# Side-chain replacements in a nanobody against CutA

The target is the divalent-cation tolerance protein CutA from Campylobacterales.

Target sequence: MNYCIIQTTYDKKKIASKVATMLLAKKLAACIQLNKIKSFYTYENKLHKDSEYILSIKTKKSKYDEIQSFIKATHPYNLPEIICIDITNASEEYLQWIEENVE

Starting nanobody, numbered sequentially along the chain: DVQLVESGGGLVQAGGSLGLSCAASGTIFGRDTVGWYRQAPGKQREMVATSIGALITDYADSAKGRFTISRDNAKNTVYLQMNSLKPEDTAVYYCNYEKSVLASVSTDYWGQGTQVTVSS

All structures and outcomes here are computed predictions, untested by experiment.

## The CDR loops and their target partners

The first mutant changes the nanobody's valine 101 to leucine in CDR3, where the valine rests against the target's Tyr43. It performs about as well as the starting design in silico and is not kept. Leu101 also reaches the target's Asn78 and Leu79 and forms backbone hydrogen bonds with them, but the nanobody's Leu102 loses Tyr43, so gains and losses may cancel.

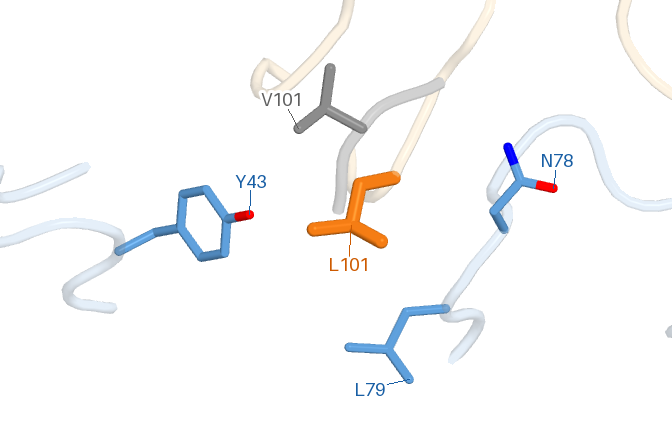
Valine 101 to leucine, with the old side chain gray, the new one orange, and target residues Tyr43, Asn78 and Leu79 blue. Dashes in these pictures mark polar contacts in a single prediction; the description keeps to bonds found in a majority of the models.

Arginine 31 to lysine in CDR1 is paired with glycine 53 to valine in CDR2. The arginine hydrogen bonds to the backbone of the target's Lys72 and His75, while the glycine grazes its Ala73. This mutant underperforms in silico, and no reliable bound structure emerges. Lysine may fail to reproduce arginine's spread of hydrogen bonds, or valine may crowd the interface.

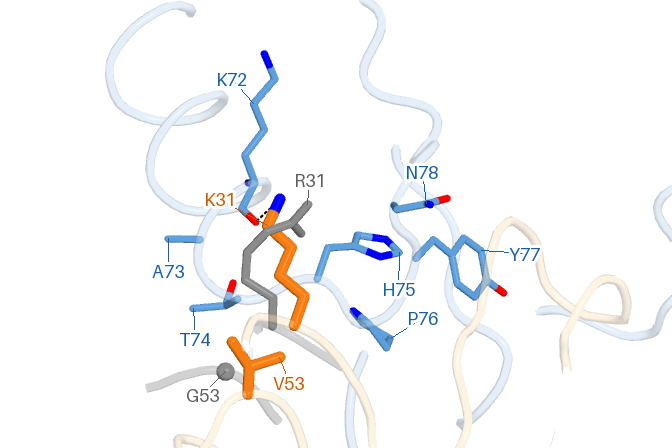
Arginine 31 to lysine and glycine 53 to valine, with the target stretch from Lys72 to Asn78.

Next, isoleucine 56 to valine in CDR2 accompanies valine 101 to leucine. The old residues touch the target's Lys18 and Tyr43, respectively. Expected to be a stronger binder, this mutant becomes the best design so far. Val56 lies along the target helix bearing Lys14, Ile15 and Lys18, and Leu101 repeats its earlier contacts. Since leucine alone made little difference, the shorter valine probably helps CDR2 settle against the helix, at least when Leu101 is present.

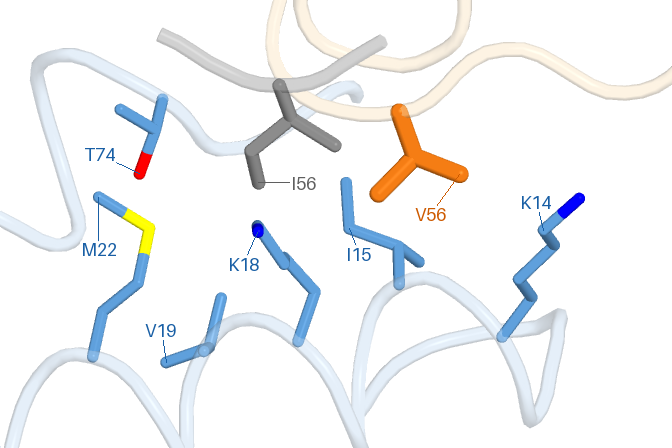
Isoleucine 56 to valine, beside target residues Lys14, Ile15 and Lys18.

Glycine 53 to arginine is combined with leucine 102 to isoleucine. The glycine skims the target's Ile15, Thr74 and Pro76, and the leucine sits against its Tyr41 and Leu79. The mutant underperforms by a wide margin in silico and cannot be placed on the target with confidence. Arginine may be too bulky for this site, although the altered branching at 102 could also matter.

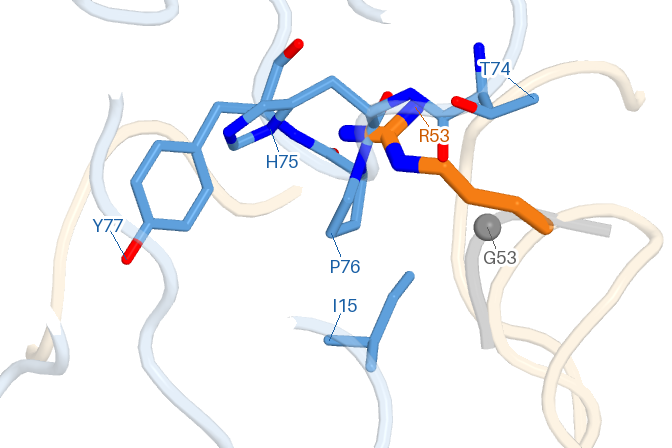
Glycine 53 to arginine, laid onto the earlier design's pose near target residues Ile15, Thr74 and Pro76.

## CDR3 along the target's strands and loops

Lysine 99 to aspartate reverses the charge of a nanobody residue that only brushes the target's Asn78. Predicted binding is essentially unchanged, and the lysine stays. Asp99 hydrogen bonds to Asn78, while the nanobody's Arg31 loses its bond to the target's Lys72 backbone. Charge at position 99 seems to matter little.

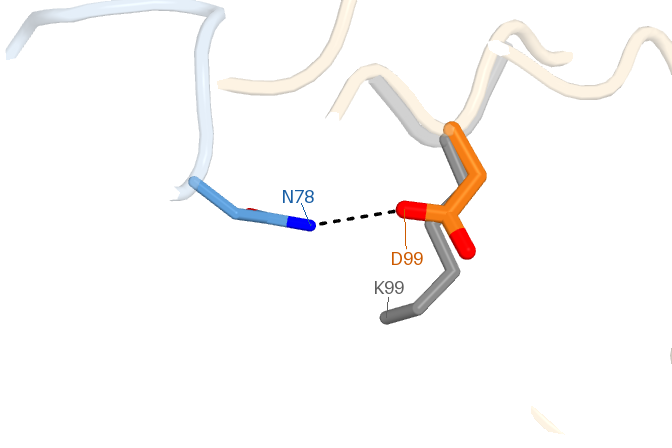
Lysine 99 to aspartate, next to the target's Asn78.

Serine 104 to leucine removes a hydroxyl from a residue that hydrogen bonds to the target's Tyr41, His48 and Asp50. In silico the mutant is level with the best design so far, and it is set aside. Leu104 lies against the target's Tyr41, Asp50, Glu52 and Tyr77, so packing apparently makes up for the lost polar bonds.

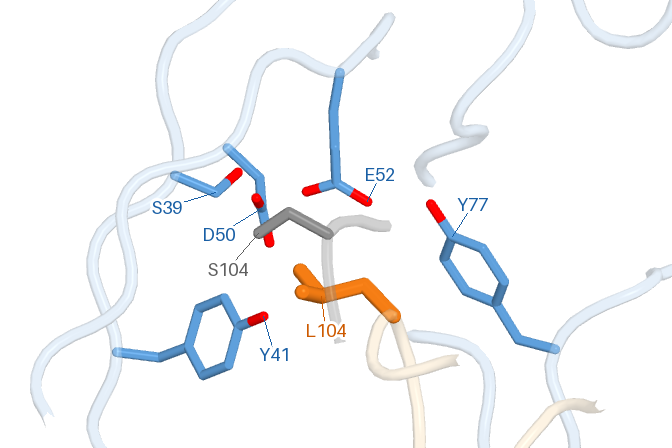
Serine 104 to leucine, with the old binder laid onto the new pose near target residues Tyr41, Asp50, Glu52 and Tyr77.

Leucine 101 to glycine and leucine 102 to arginine alter neighbors that together cover the target's Tyr41, Tyr43, Asn78 and Leu79. The result is expected to be a weaker binder. Gly101 keeps only faint contact and loses the backbone hydrogen bonds, while Arg102 touches Tyr43 in place of Tyr41 and Leu79. This largely nonpolar patch probably needs hydrophobic cover, though the share of each replacement is unknown.

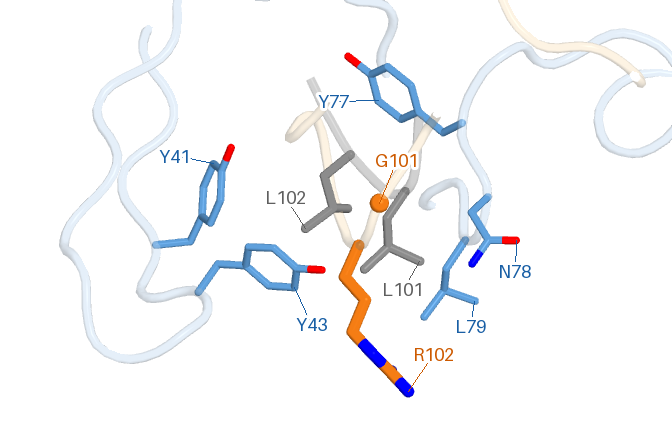
Leucine 101 to glycine and leucine 102 to arginine, with target residues Tyr41, Tyr43, Asn78 and Leu79.

## CDR2 and the target's helices

Alanine 54 to leucine comes with threonine 57 to histidine. The alanine has no lasting contact with the target, and the threonine's backbone hydrogen bonds to the target's Lys14. This mutant outperforms the best design so far in silico, and both replacements are carried forward. Leu54 only grazes the target's Ala73 and Thr74, and His57 makes no consistent contact, so the contacts do not explain the gain.

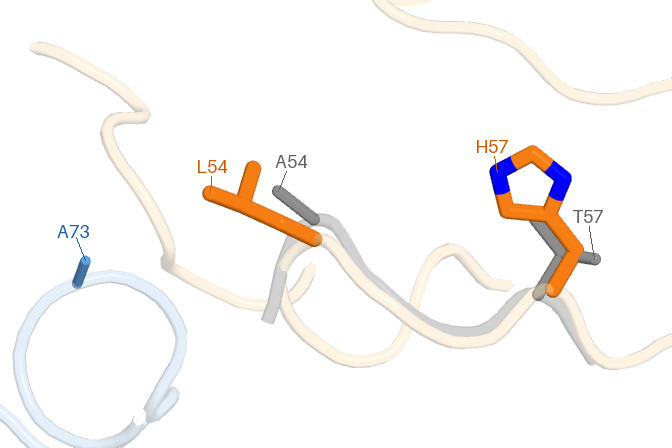
Alanine 54 to leucine and threonine 57 to histidine, with the target's Ala73.

Isoleucine 52 to valine and leucine 55 to isoleucine are tried together. The isoleucine meets the target's Lys12 and Ile15, and the leucine its Met22 and Thr74. Weaker binding is predicted. Val52 trades Lys12 for the target's Pro76, while Ile55 adds Ile15 and Lys18 to its partners. Touching more residues need not mean fitting better, and shape may matter at either position.

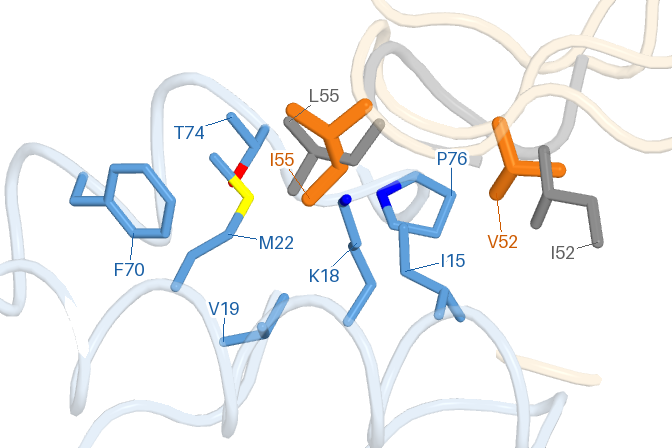
Isoleucine 52 to valine and leucine 55 to isoleucine, near target residues Ile15, Lys18, Met22, Thr74 and Pro76.

Isoleucine 52 to asparagine, made alone, puts a polar group where the nanobody touches the target's Lys12 and Ile15. It underperforms in silico. Asn52 is only loosely in contact with either, and the nanobody's Asp58 no longer rests on the target's Lys14. The site seems to favor a hydrophobic side chain with isoleucine's reach.

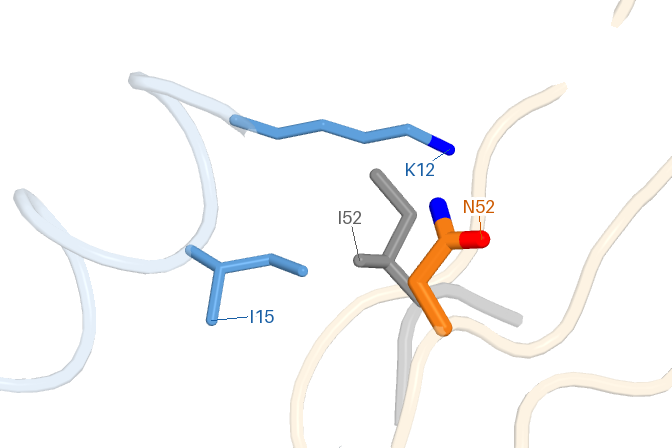
Isoleucine 52 to asparagine, facing target residues Lys12 and Ile15.

## The CDR2 and CDR3 surfaces

Glycine 53 to alanine is joined by alanine 103 to asparagine. The glycine lightly touches the target's Pro76, and the alanine lies against its Asp50, Glu52 and Tyr77. The mutant neither gains nor loses appreciably in silico and is not retained. Ala53 settles onto Pro76 and Asn103 lies against the target's Tyr41 and Tyr77, but backbone hydrogen bonds from CDR3 to the target's Asn78 are lost. Position 53 appears to have room for a methyl group.

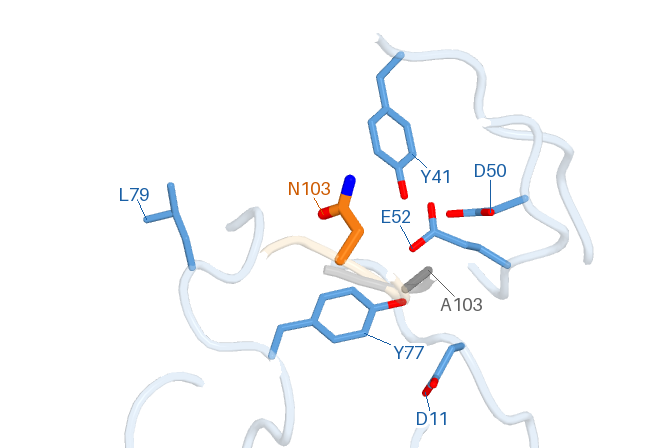
Alanine 103 to asparagine, among target residues Tyr41, Asp50, Glu52 and Tyr77.

Valine 56 to histidine is paired with leucine 101 to valine. Val56 spans the target's Lys14, Ile15 and Lys18, while Leu101 engages its Tyr43, Asn78 and Leu79. A much weaker binder is expected. His56 retains only Lys14, and Val101 keeps Tyr43 and the backbone bond to Leu79 but loses Asn78. The ring may fit poorly against the helix, although both sites lose contact and either could contribute.

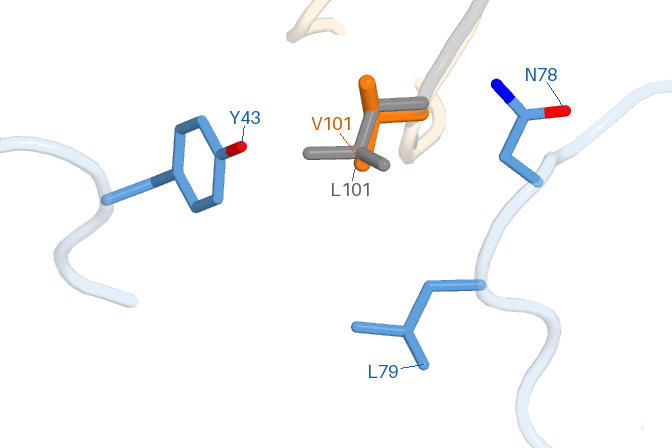
Leucine 101 to valine, with target residues Tyr43, Asn78 and Leu79.

Another mutant combines leucine 55 to glutamine with leucine 101 to isoleucine. The former leucine touches the target's Met22 and Thr74, the latter its Tyr43, Asn78 and Leu79. In silico, the pair underperforms the best design so far. Gln55 keeps its partners but brings a polar amide to the methionine. Ile101 loses Asn78 just as valine does, suggesting that branching next to the backbone hinders this contact. Either effect could account for the decline.

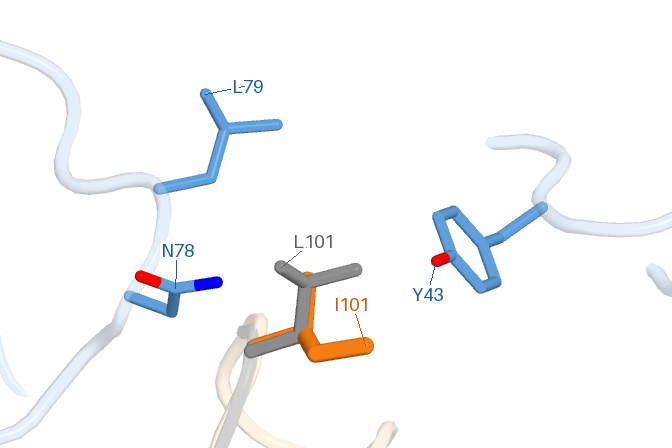
Leucine 101 to isoleucine, with target residues Tyr43, Asn78 and Leu79.

Leucine 55 to phenylalanine enlarges the side chain facing the target's Met22 and Thr74. This mutant is expected to bind more weakly. Phe55 keeps those partners and adds the target's Lys18, so lost contact is not the explanation. A rigid ring probably suits the space between the helices less well than leucine.

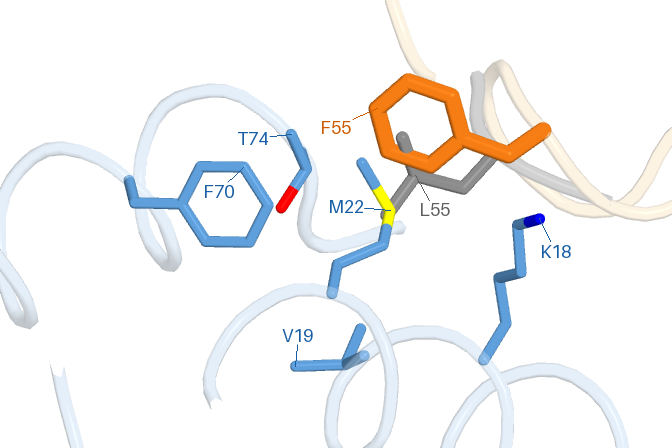
Leucine 55 to phenylalanine, near target residues Lys18, Met22 and Thr74.

Serine 100 to glutamine lengthens a CDR3 residue whose backbone hydrogen bonds to the target's Asn78. The mutant outperforms in silico and becomes the best design so far. Gln100 preserves those bonds, lies against the target's Tyr77 and hydrogen bonds to its Asp11. The nanobody's Glu98 also no longer sits close to the like-charged Asp11. A long, neutral amide plausibly helps by reaching the acid without being repelled.

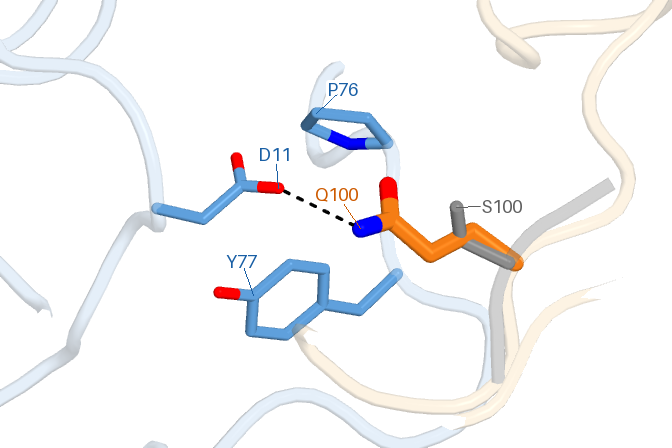
Serine 100 to glutamine, with target residues Asp11, Pro76 and Tyr77.

## Around the target's Thr74 and Tyr77

In CDR1, arginine 31 to proline accompanies threonine 33 to leucine. The arginine hydrogen bonds to the backbone of the target's Lys72, His75 and Tyr77, while the threonine just reaches its Pro76. The mutant underperforms severely in silico, with no dependable binding geometry. Proline cannot supply arginine's hydrogen bonds, a likely cause, though the larger residue at 33 may also interfere.

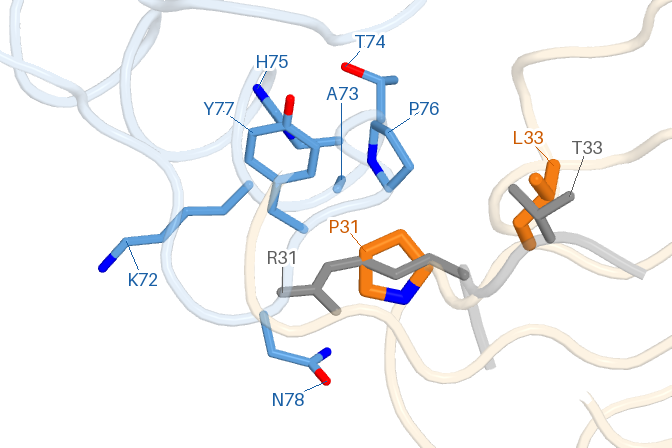
Arginine 31 to proline and threonine 33 to leucine, with the target stretch from Lys72 to Asn78.

Leucine 55 to proline again alters the nanobody's contact with the target's Met22 and Thr74. Predicted binding is far weaker. Pro55 leaves both and merely brushes the target's Lys18, while the nanobody's Leu54 takes up contact with the target's Val19 and Met22. Proline probably reshapes CDR2, and the neighboring leucine does not make good the loss.

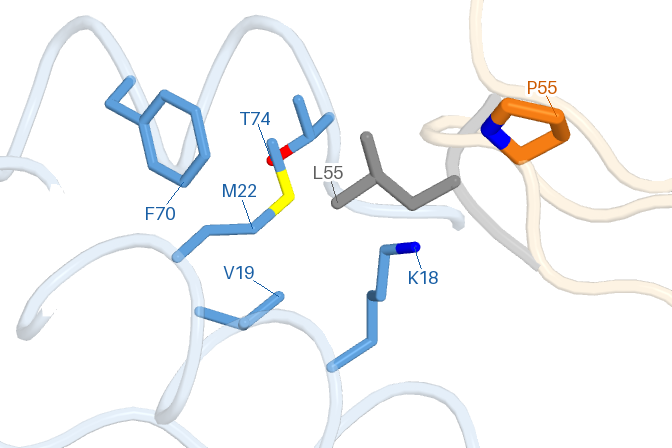
Leucine 55 to proline, near target residues Lys18, Val19, Met22 and Thr74.

Leucine 55 to phenylalanine returns, now with alanine 103 to valine. The leucine touches the target's Met22 and Thr74, and the alanine its Asp50 and Glu52. This mutant is expected to be a far weaker binder. Phe55 retains only Thr74, Val103 adds the target's Tyr77, and the nanobody's Ser104 loses its backbone bond to Asp50. Phenylalanine was already unfavorable alone. Valine may add to the cost, but the background now also includes Gln100.

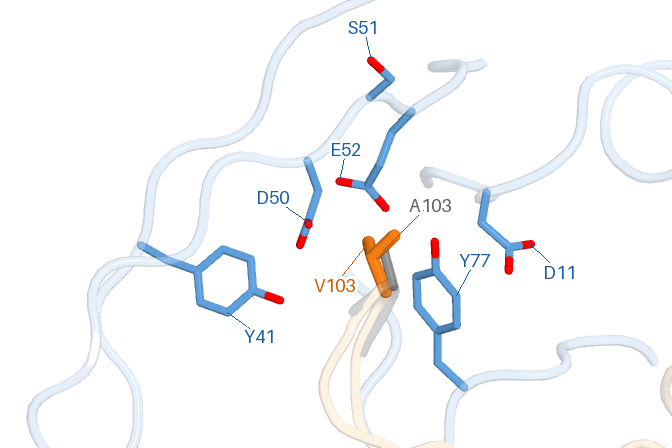
Alanine 103 to valine, beside target residues Asp50, Glu52 and Tyr77.

Glycine 53 to glutamate and glutamine 100 to glutamate add negative charge to both loops. The glycine skims the target's Pro76, while the glutamine bonds to its Asp11 and Asn78 and rests on Tyr77. The mutant greatly underperforms in silico, and its position on the target is uncertain. Glu100 would face the like-charged Asp11, and Glu53 may be too large for its site. Their effects cannot be separated.

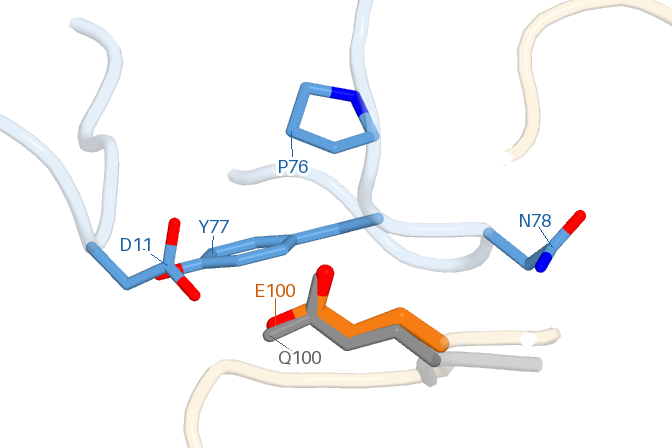
Glutamine 100 to glutamate, with target residues Asp11, Pro76, Tyr77 and Asn78.

## What CutA wants from a binder

The best design overall carries alanine 54 to leucine, isoleucine 56 to valine, threonine 57 to histidine, serine 100 to glutamine and valine 101 to leucine. It has a confidently modelled interface and is expected to be a much stronger binder than the starting nanobody.

Final sequence: DVQLVESGGGLVQAGGSLGLSCAASGTIFGRDTVGWYRQAPGKQREMVATSIGLLVHDYADSAKGRFTISRDNAKNTVYLQMNSLKPEDTAVYYCNYEKQLLASVSTDYWGQGTQVTVSS

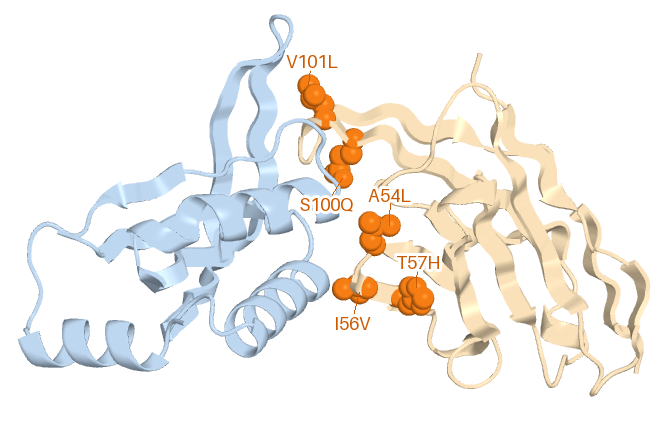
The final complex, with the target pale blue, the nanobody pale orange, and side chains that differ from the start as orange spheres.

In CDR1, the predictions favor keeping Arg31, which hydrogen bonds to the target backbone at Lys72, His75 and Tyr77. In CDR2, they favor aliphatic side chains of particular shapes: Ile52 against the target's Lys12 and Ile15, Leu55 against its Met22 and Thr74, and Val56 along the helix from Lys14 to Lys18. The nanobody's Asp58 adds a salt bridge to Lys14. Its Leu54 and His57 are favored as a pair, for unclear reasons.

In CDR3, the predictions favor neutral Gln100 beside the target's Asp11, and Leu101 and Leu102 over its Tyr41, Tyr43 and Leu79, with backbone hydrogen bonds to its Asn78 and Leu79. The nanobody's Ala103, Ser104 and Val105 cover the target's strands, and positions 99 and 104 tolerate quite different chemistry.

The clearest things to avoid in the nanobody are asparagine at 52 and phenylalanine or proline at 55. On the less certain evidence of paired replacements, the predictions also disfavor losing Arg31, anything larger than alanine at 53, histidine at 56, an acid at 100, and removing the leucines at 101 and 102.